Nanobody design against a UDP-N-acetylenolpyruvoylglucosamine reductase domain

A loop tyrosine flanked by arginines is the landmark of this site on the FAD-binding domain of UDP-N-acetylenolpyruvoylglucosamine reductase from Methylorubrum extorquens. The binder is a 125-residue nanobody. Every structure, gain and loss described here comes from computation, and none has been measured.

Target sequence: RVGGPAQVLFSPADEADLSAFLAALDPSVPVTVIGLGSNLIVRDGGIPGVTIRLGGKAFGSVEIDGETIRSGTAVPDMRLAKAAAEASLDGLAFFRGIPGSVGGALRMNAGAHGGETTDVLVEVRGIDRKGEVHRFTHAEMGFRYRHSSAPDDVIFTGATFRGRPGDREAIEAEMERVTAAREAAQPI

Starting nanobody: QVQLVESGGGLVQAGGSLRLSCAASGRTSDITEMGWFRQAPGKEREFVAAILLSRGRIYYADSVKGRFTISRDNAKNTVYLQMNSLKPEDTAVYYCAALDGNNLLSLGGFEFNYWGQGTQVTVSS

In silico complex, binder last:
């Protein structure tokens, strides 16, 4: 059994870099994606094949335009919640309670505190193993309980959310209440 | 802090029906989701149905959709699973589970905080 696979770590500068890398990569080579706040647990001897680390400005930025929030998938869920709150956009506070990044939340239809990713998602952008860009509408994501139907071999790179205009102080207070309650109740 | 008690399991012939109940007691005000899971011998525990309590959104596993119905008694902290058109492959221990949205213990918020002891459902052919 392979105990120490020949791992390649790739940190794409942007989507074009990721696309070109995937297009050139032998499709039989396993690919594992990690990012800031990833839930991935690395087993003995590393991760087989290629590991892709999503980060930086291309995958870790949040842009807000009115009610629309465009987020890279490496953005931590709590940073997405904070950015929405600072823009007075309601409906995303539940992301404060979800560990990990936007990319993981999209895979799992992650939810907490009565909210779920499906409630606020507009569309997802990703790149397949051929290096081709795909867009998935909310319906095409096929959200179910802690599941989405998008192909497993598509790497999510960005997502568009829509918030509701709301009271910034109330939104931030809810996020702080959730954070404090979680820390007080966590068993170790 | 929260206790879950299942009832309603038993032996039934294929095509029959059972209704499971799960009563939650204790500090239930922060429970945000409740659901049913099942585990057949030698298999991993699998999702059956869930209800998000604040908005009433309901999910079913594909294998039970159209046959099982999850519901909640609004006056009580009780969740039901009506199981119709039962098949031998529905045989399992059925567990009630509850998620405290303020006490997430696992990454991604995917693991329920509270579990019942389980109730056996056996469907004979």
């Amino acid at each position: 059994r392979v105990g120490g696979p020949a791992q390649v770590l790739f940190s794409p500068a942007d989507e074009a870099d990721l696309s070109a890398f995937l297009a050139a990569l032998d499709p039989s080579v396993p690919v594992t994606v990690i990012g800031l706040g990833s839930n991935l647990i690395v087993r003995d001897g590393g991760i087989p094949g290629v590991t892709i680390r999503l980060g930086g400005k291309a995958f870790g930025s949040v842009e807000i335009d009115g009610e629309t929030i465009r987020s890279g998938t490496a953005v931590p869920d709590m940073r997405l919640a904070k950015a929405a709150a600072e823009a007075s956009l309601d409906g995303l506070a539940f992301f404060r309670g979800i560990p990990g990044s936007v990319g993981g939340a999209l895979r799992m239809n992650a939810g907490a505190h009565g909210g779920e990713t499906t409630d606020v998602l507009v569309e997802v952008r990703g790149i397949d193993r051929k290096g081709e860009v795909h867009r998935f509408t909310h319906a095409e994501m096929g959200f179910r309980y802690r599941h989405s139907s998008a192909p497993d071999d598509v790497i999510f790179t960005g997502a568009t959310f829509r918030g509701r205009p709301g009271d910034r102080e109330a939104i931030e207070a809810e996020m702080e209440r959730v954070t404090a309650a979680r820390e007080a109740a966590q068993p170790i | 802090q929260v206790q879950l008690v299942e009832s309603g399991g038993g032996l039934v012939q294929a095509g029959g029906s059972l209704r499971l109940s799960c009563a939650a007691s204790g500090r239930t005000s922060d429970i945000t989701e409740m659901g049913w899971f099942r585990q057949a011998p030698g298999k991993e525990r699998e999702f059956v149905a869930a209800i998000l309590l604040s908005r009433g959104r309901i999910y079913y596993a594909d294998s039970v959709k159209g046959r099982f119905t999850i519901s909640r008694d609004n006056a009580k902290n009780t969740v039901y699973l009506q199981m119709n058109s039962l098949k031998p492959e529905d045989t399992a221990v059925y567990y009630c589970a509850a998620l405290d949205g303020n006490n997430l213990l696992s990454l991604g918020g995917f693991e329920f905080n509270y579990w019942g002891q389980g109730t056996q459902v056996t469907v004979s052919s």

Numbering runs sequentially along each chain, with no antibody scheme. At the start, the binder's Glu33, Phe47, Ala50, Tyr59 and Phe112 surround that tyrosine, the target's Tyr145. Binder Arg55, Arg57 and Asp62 form salt bridges with the target, and CDR3 reaches its His113. Substitutions are always in the binder, and each variant is built on the best design so far.

The first variant changes tyrosine 59 to phenylalanine, asparagine 102 to isoleucine, asparagine 103 to serine and leucine 105 to tyrosine. It is predicted to bind far less favorably than the starting design, and no reliable pose emerges. In CDR2, Tyr59 had hydrogen bonded to the target's Asn109 and Glu116, which phenylalanine cannot do. In CDR3, Asn102 had bonded to the target's His113, while the other two residues made little or no contact. Losing those bonds may matter, but no single substitution can be blamed.

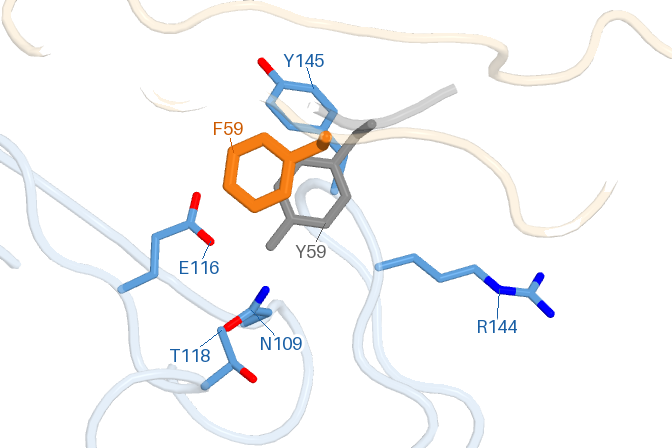
Tyrosine 59 to phenylalanine near the target's Asn109, Glu116 and Tyr145, with the old side chain gray, the new one orange and target residues blue. Throughout, dashed lines are the polar contacts of just the one model drawn; the text counts only contacts that most of the models share.

Given serine 54 to proline, tyrosine 59 to aspartate, asparagine 103 to serine and leucine 107 to threonine, the model expects greatly diminished binding. Again it cannot place the binder with confidence. Of the replaced residues, only Tyr59 did more than graze the target. Aspartate there would remove the ring and bring a negative charge toward the target's Glu116, a plausible cause that this combination cannot prove.

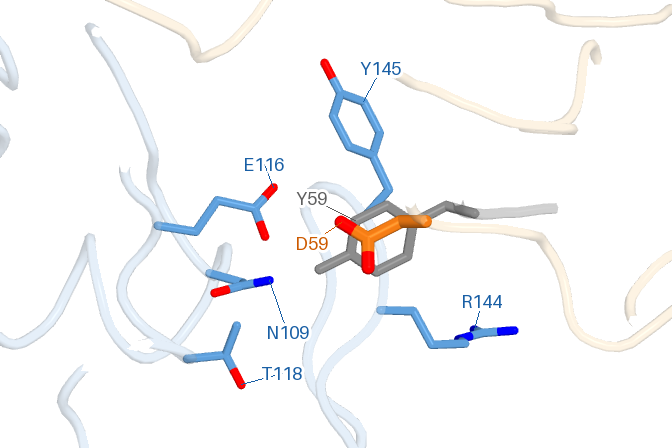
Tyrosine 59 to aspartate, with the target's Asn109, Glu116, Arg144 and Tyr145.

I'd call leucine 107 to aspartate a predicted loss for binding. The CDR3 leucine only brushes the target's Pro99, and aspartate brushes Pro99, Gly104 and Met108. Such faint contacts do not explain the result.

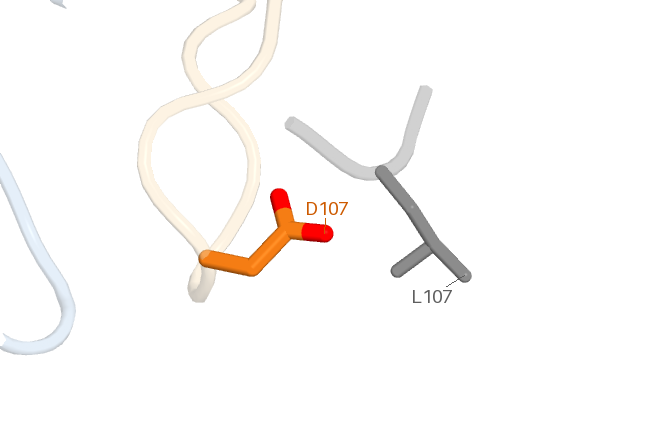
Leucine 107 to aspartate, with the old binder laid onto the new pose and no target residue close enough to draw.

In the simulated complex, the asparagine 102 to alanine variant is predicted to bind less favorably than the best design so far. Asparagine hydrogen bonds to the target's His113 and rests against His113 and Ala181. Alanine hardly reaches them or Arg182, which suggests that this position needs a longer or polar side chain.

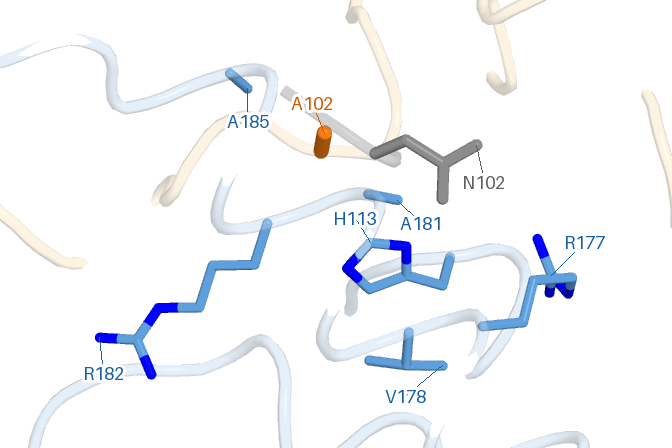
Asparagine 102 to alanine, with the target's His113, Ala181 and Arg182.

With phenylalanine 110 changed to tyrosine, expected binding is about the same. The CDR3 phenylalanine lies against the target's Met108, Ala110 and Arg146, whereas tyrosine lies against Tyr145 and Arg146. The exchange appears even, and phenylalanine stays.

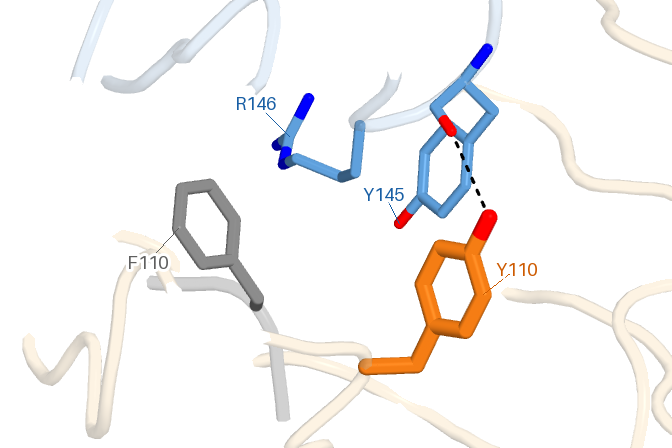
Phenylalanine 110 to tyrosine beside the target's Tyr145 and Arg146, with the old binder laid onto the new pose.

Glycine 101 to arginine counts as a predicted setback. This CDR3 position keeps its backbone hydrogen bond to the target's His113, but the new side chain finds no partner and the pose shifts. A long, positive residue may be hard to accommodate here.

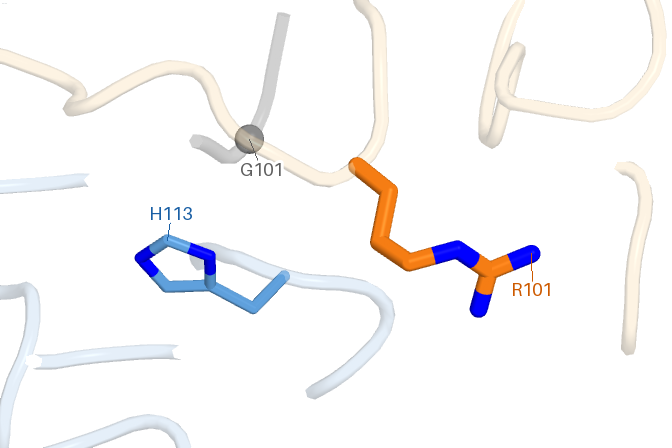
Glycine 101 to arginine, with the target's His113.

The phenylalanine 112 to methionine variant is predicted to bind more favorably and becomes the best design so far. The CDR3 phenylalanine sits against the target's Tyr145, while methionine touches it only lightly. A flexible side chain might fit this crowded spot more easily, but the contacts alone do not account for the gain.

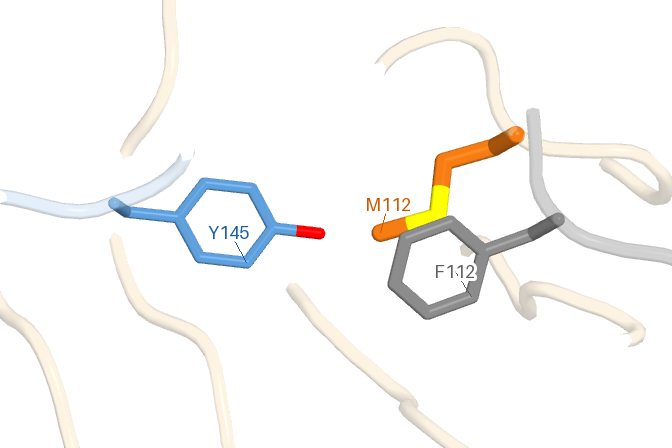
Phenylalanine 112 to methionine, with the target's Tyr145.

Given glycine 101 to aspartate, the model expects improved binding, and the substitution is carried forward. Aspartate keeps glycine's backbone bond to the target's His113, adds a side-chain hydrogen bond to the His113 backbone and nestles against Ala112. A short hydrogen bond acceptor seems to suit this loop in a way that arginine does not.

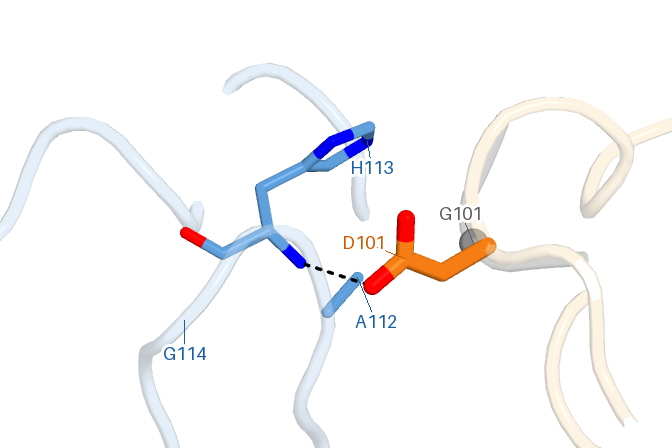
Glycine 101 to aspartate, with the target's Ala112, His113 and Gly114.

I'd rate leucine 104 to arginine a loss for predicted binding. The CDR3 leucine's backbone hydrogen bonds to the target's Gln186, whereas arginine leans on Pro187 in a shifted pose. Binder Asp101 gains a salt bridge to the target's Arg177 but leaves Ala112, and binder Arg55 no longer rests on the target's Gly114. The new contacts apparently do not repay those lost.

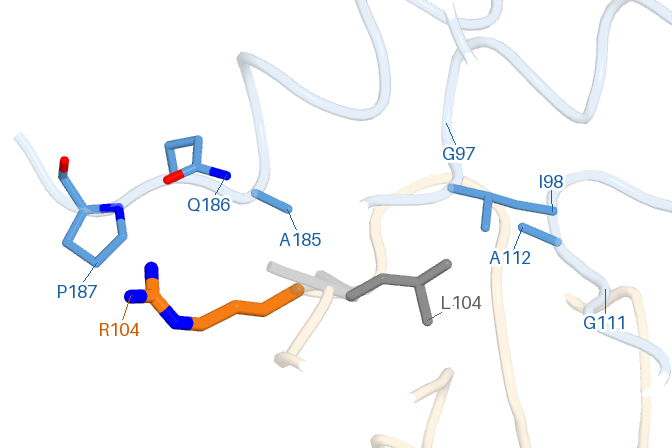
Leucine 104 to arginine, with the target's Ala185, Gln186 and Pro187.

The next variant combines arginine 55 to lysine, asparagine 103 to leucine, leucine 105 to aspartate and leucine 107 to aspartate. Its computed binding is more favorable than that of the best design so far, and all four are kept. In CDR2, Lys55 retains the salt bridge to the target's Asp119, gives up the one to Glu116 and hydrogen bonds to the Gly114 backbone. Position 103 moves from the target's Gln186 to Ala185, a nonpolar partner suited to leucine. The new aspartates, at positions that had no steady contact, only skim the target.

Elsewhere, the backbones of binder Asn102 and Leu104 gain bonds to the target's Gln186 and Arg182, respectively. Binder Asp101 loses its backbone bond to the target's His113, and binder Lys65 no longer sits near the like-charged target Arg144. The credit belongs to the set, especially since Asp107 alone was predicted to be unfavorable in an earlier background.

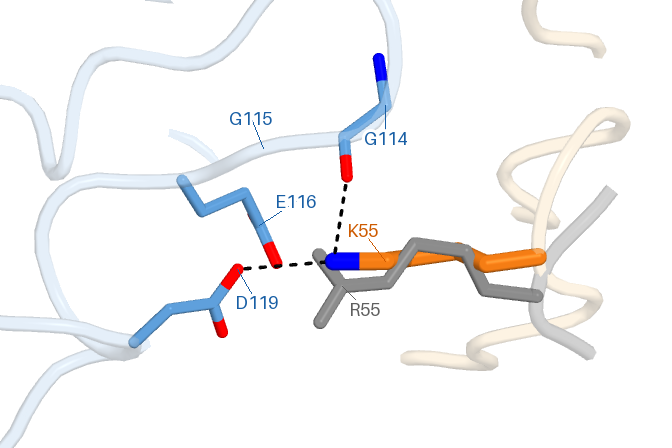
Arginine 55 to lysine, with the target's Gly114, Glu116 and Asp119.

For serine 54 to lysine, the model expects essentially unaltered binding. The CDR2 serine just grazes the target's Gly114, and lysine makes no lasting contact, so the position probably contributes little. Serine stays.

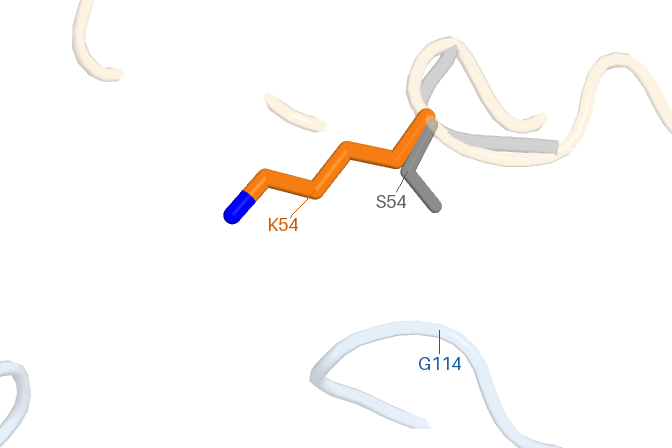
Serine 54 to lysine, with the target's Gly114.

I'd call arginine 57 to threonine neutral for predicted binding. The CDR2 arginine forms salt bridges with the target's Glu116 and Asp119, while threonine scarcely reaches Glu116. Binder Lys55 picks up a salt bridge to Glu116, which may make up the difference. Arginine is retained.

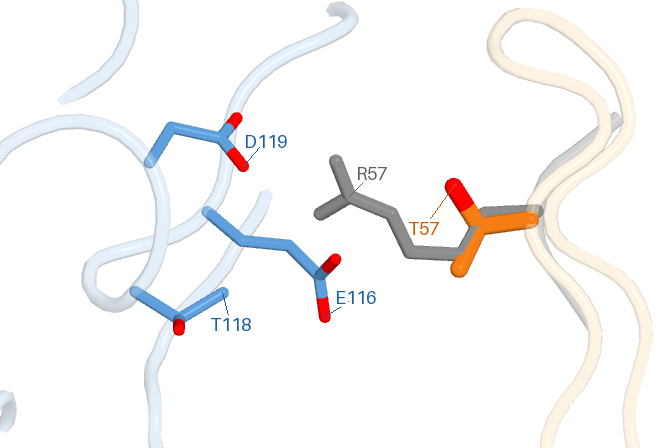
Arginine 57 to threonine, with the target's Glu116, Thr118 and Asp119.

A variant with alanine 50 to serine, serine 54 to aspartate, leucine 104 to arginine and aspartate 107 to serine is predicted to bind far less favorably. Position 50 still meets the target's Tyr145, and positions 54 and 107 remain marginal. Arg104 keeps leucine's contacts with the target's Pro99 and Arg182 and adds bonds to Gly111 and Gln186, but brings its positive charge close to Arg146. Binder Glu33 loses its hydrogen bond to the target's Tyr145, and binder Leu52 also leaves that ring, although Phe37 joins it. Repulsion and the disturbance around Tyr145 could both contribute.

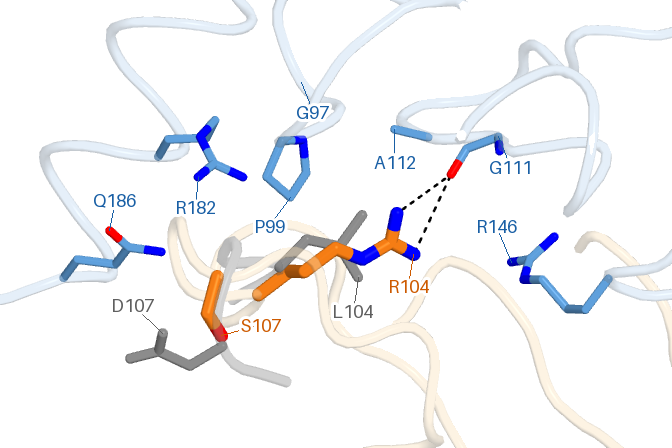
Leucine 104 to arginine and aspartate 107 to serine, with the target's Pro99, Gly111, Arg146 and Arg182.

Given glutamate 33 to aspartate, leucine 52 to tyrosine, leucine 104 to isoleucine and serine 106 to valine, the model expects diminished binding. Asp33 and Ile104 preserve their predecessors' contacts. Tyr52 adds a hydrogen bond to the target's Glu116 and reaches Arg146, and Val106 settles more firmly against Pro99 than serine did. The interface looks richer, so the contacts leave the decline unexplained.

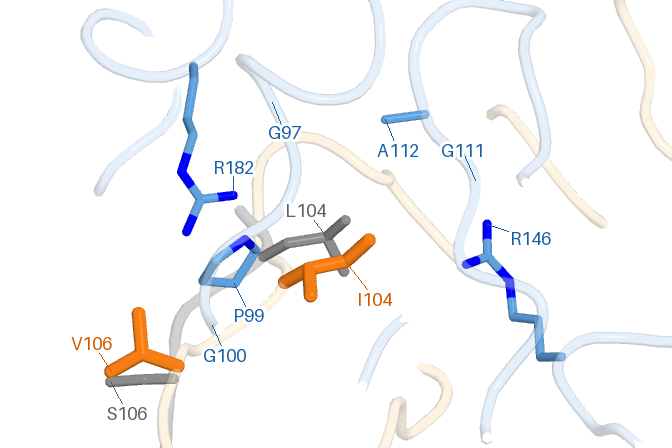
Leucine 104 to isoleucine and serine 106 to valine, with the target's Pro99, Gly111 and Arg182.

Glutamate 33 to aspartate on its own comes out neutral for predicted binding. At this CDR1 position, either acid hydrogen bonds to the target's Tyr145 and forms a salt bridge with Arg146, and aspartate also rests against the ring. The carboxylate seems to matter more than its reach, and the previous decline probably involves the other substitutions. Glutamate stays.

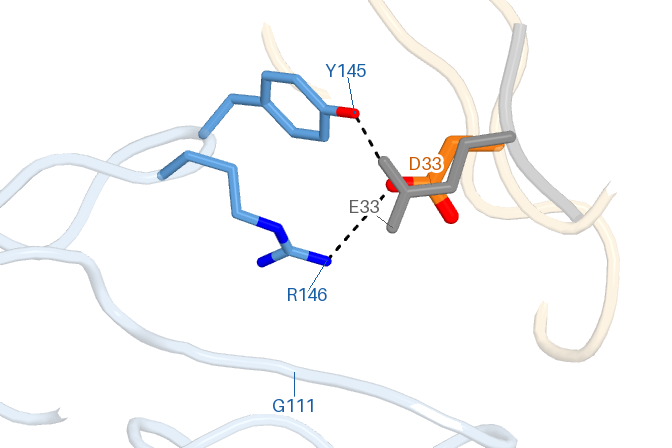
Glutamate 33 to aspartate, with the target's Tyr145 and Arg146.

In simulations, the tyrosine 59 to leucine variant is predicted to bind far less favorably than the best design so far. Leucine still touches the target's Tyr145 but loses the hydrogen bonds to Asn109 and Glu116 and the packing against Glu116 and Arg144. Binder Ala50 and Leu52 lose their contacts too. This isolated change suggests that Tyr59 both anchors the binder and supports its neighbors, consistent with both earlier variants that replaced it.

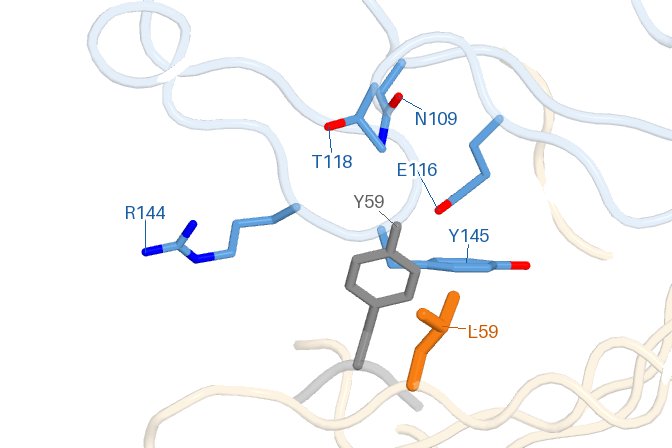
Tyrosine 59 to leucine, with the target's Asn109, Glu116, Arg144 and Tyr145.

The best design overall carries Lys55, Asp101, Leu103, Asp105, Asp107 and Met112. It is predicted to bind far better than the start, with a confidently modelled interface.

Final nanobody: QVQLVESGGGLVQAGGSLRLSCAASGRTSDITEMGWFRQAPGKEREFVAAILLSKGRIYYADSVKGRFTISRDNAKNTVYLQMNSLKPEDTAVYYCAALDDNLLDSDGGFEMNYWGQGTQVTVSS

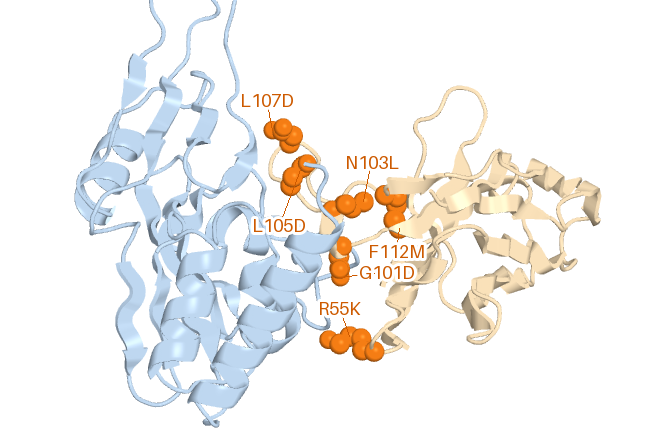
The final complex, with the target pale blue, the binder pale orange and side chains that differ from the start as orange spheres.

The predictions favor a binder that encloses the target's Tyr145 and bonds to the loop residues nearby. The clearest preference is tyrosine at binder position 59, with its ring and hydroxyl engaging the target's Asn109, Glu116, Arg144 and Tyr145. Binder Phe47, Ala50 and Leu52 supply a nonpolar surround, and methionine is favored over phenylalanine at 112. Either acid at 33 and either tested aromatic at 110 serves the target's Arg146, while binder Asp62 pairs with Arg144. The target's Glu116 and Asp119 are met by positive side chains at 55 and 57, though the latter appears dispensable with Lys55 present.

In CDR3, the predictions favor aspartate at 101 and asparagine at 102 near the target's His113, and the best design sets leucines at 103 and 104 against the target's Ala185 and Pro99. They argue against replacing Tyr59, trimming 102 to alanine or placing arginine at 101 or 104, and they caution against assuming that more contacts mean a better design.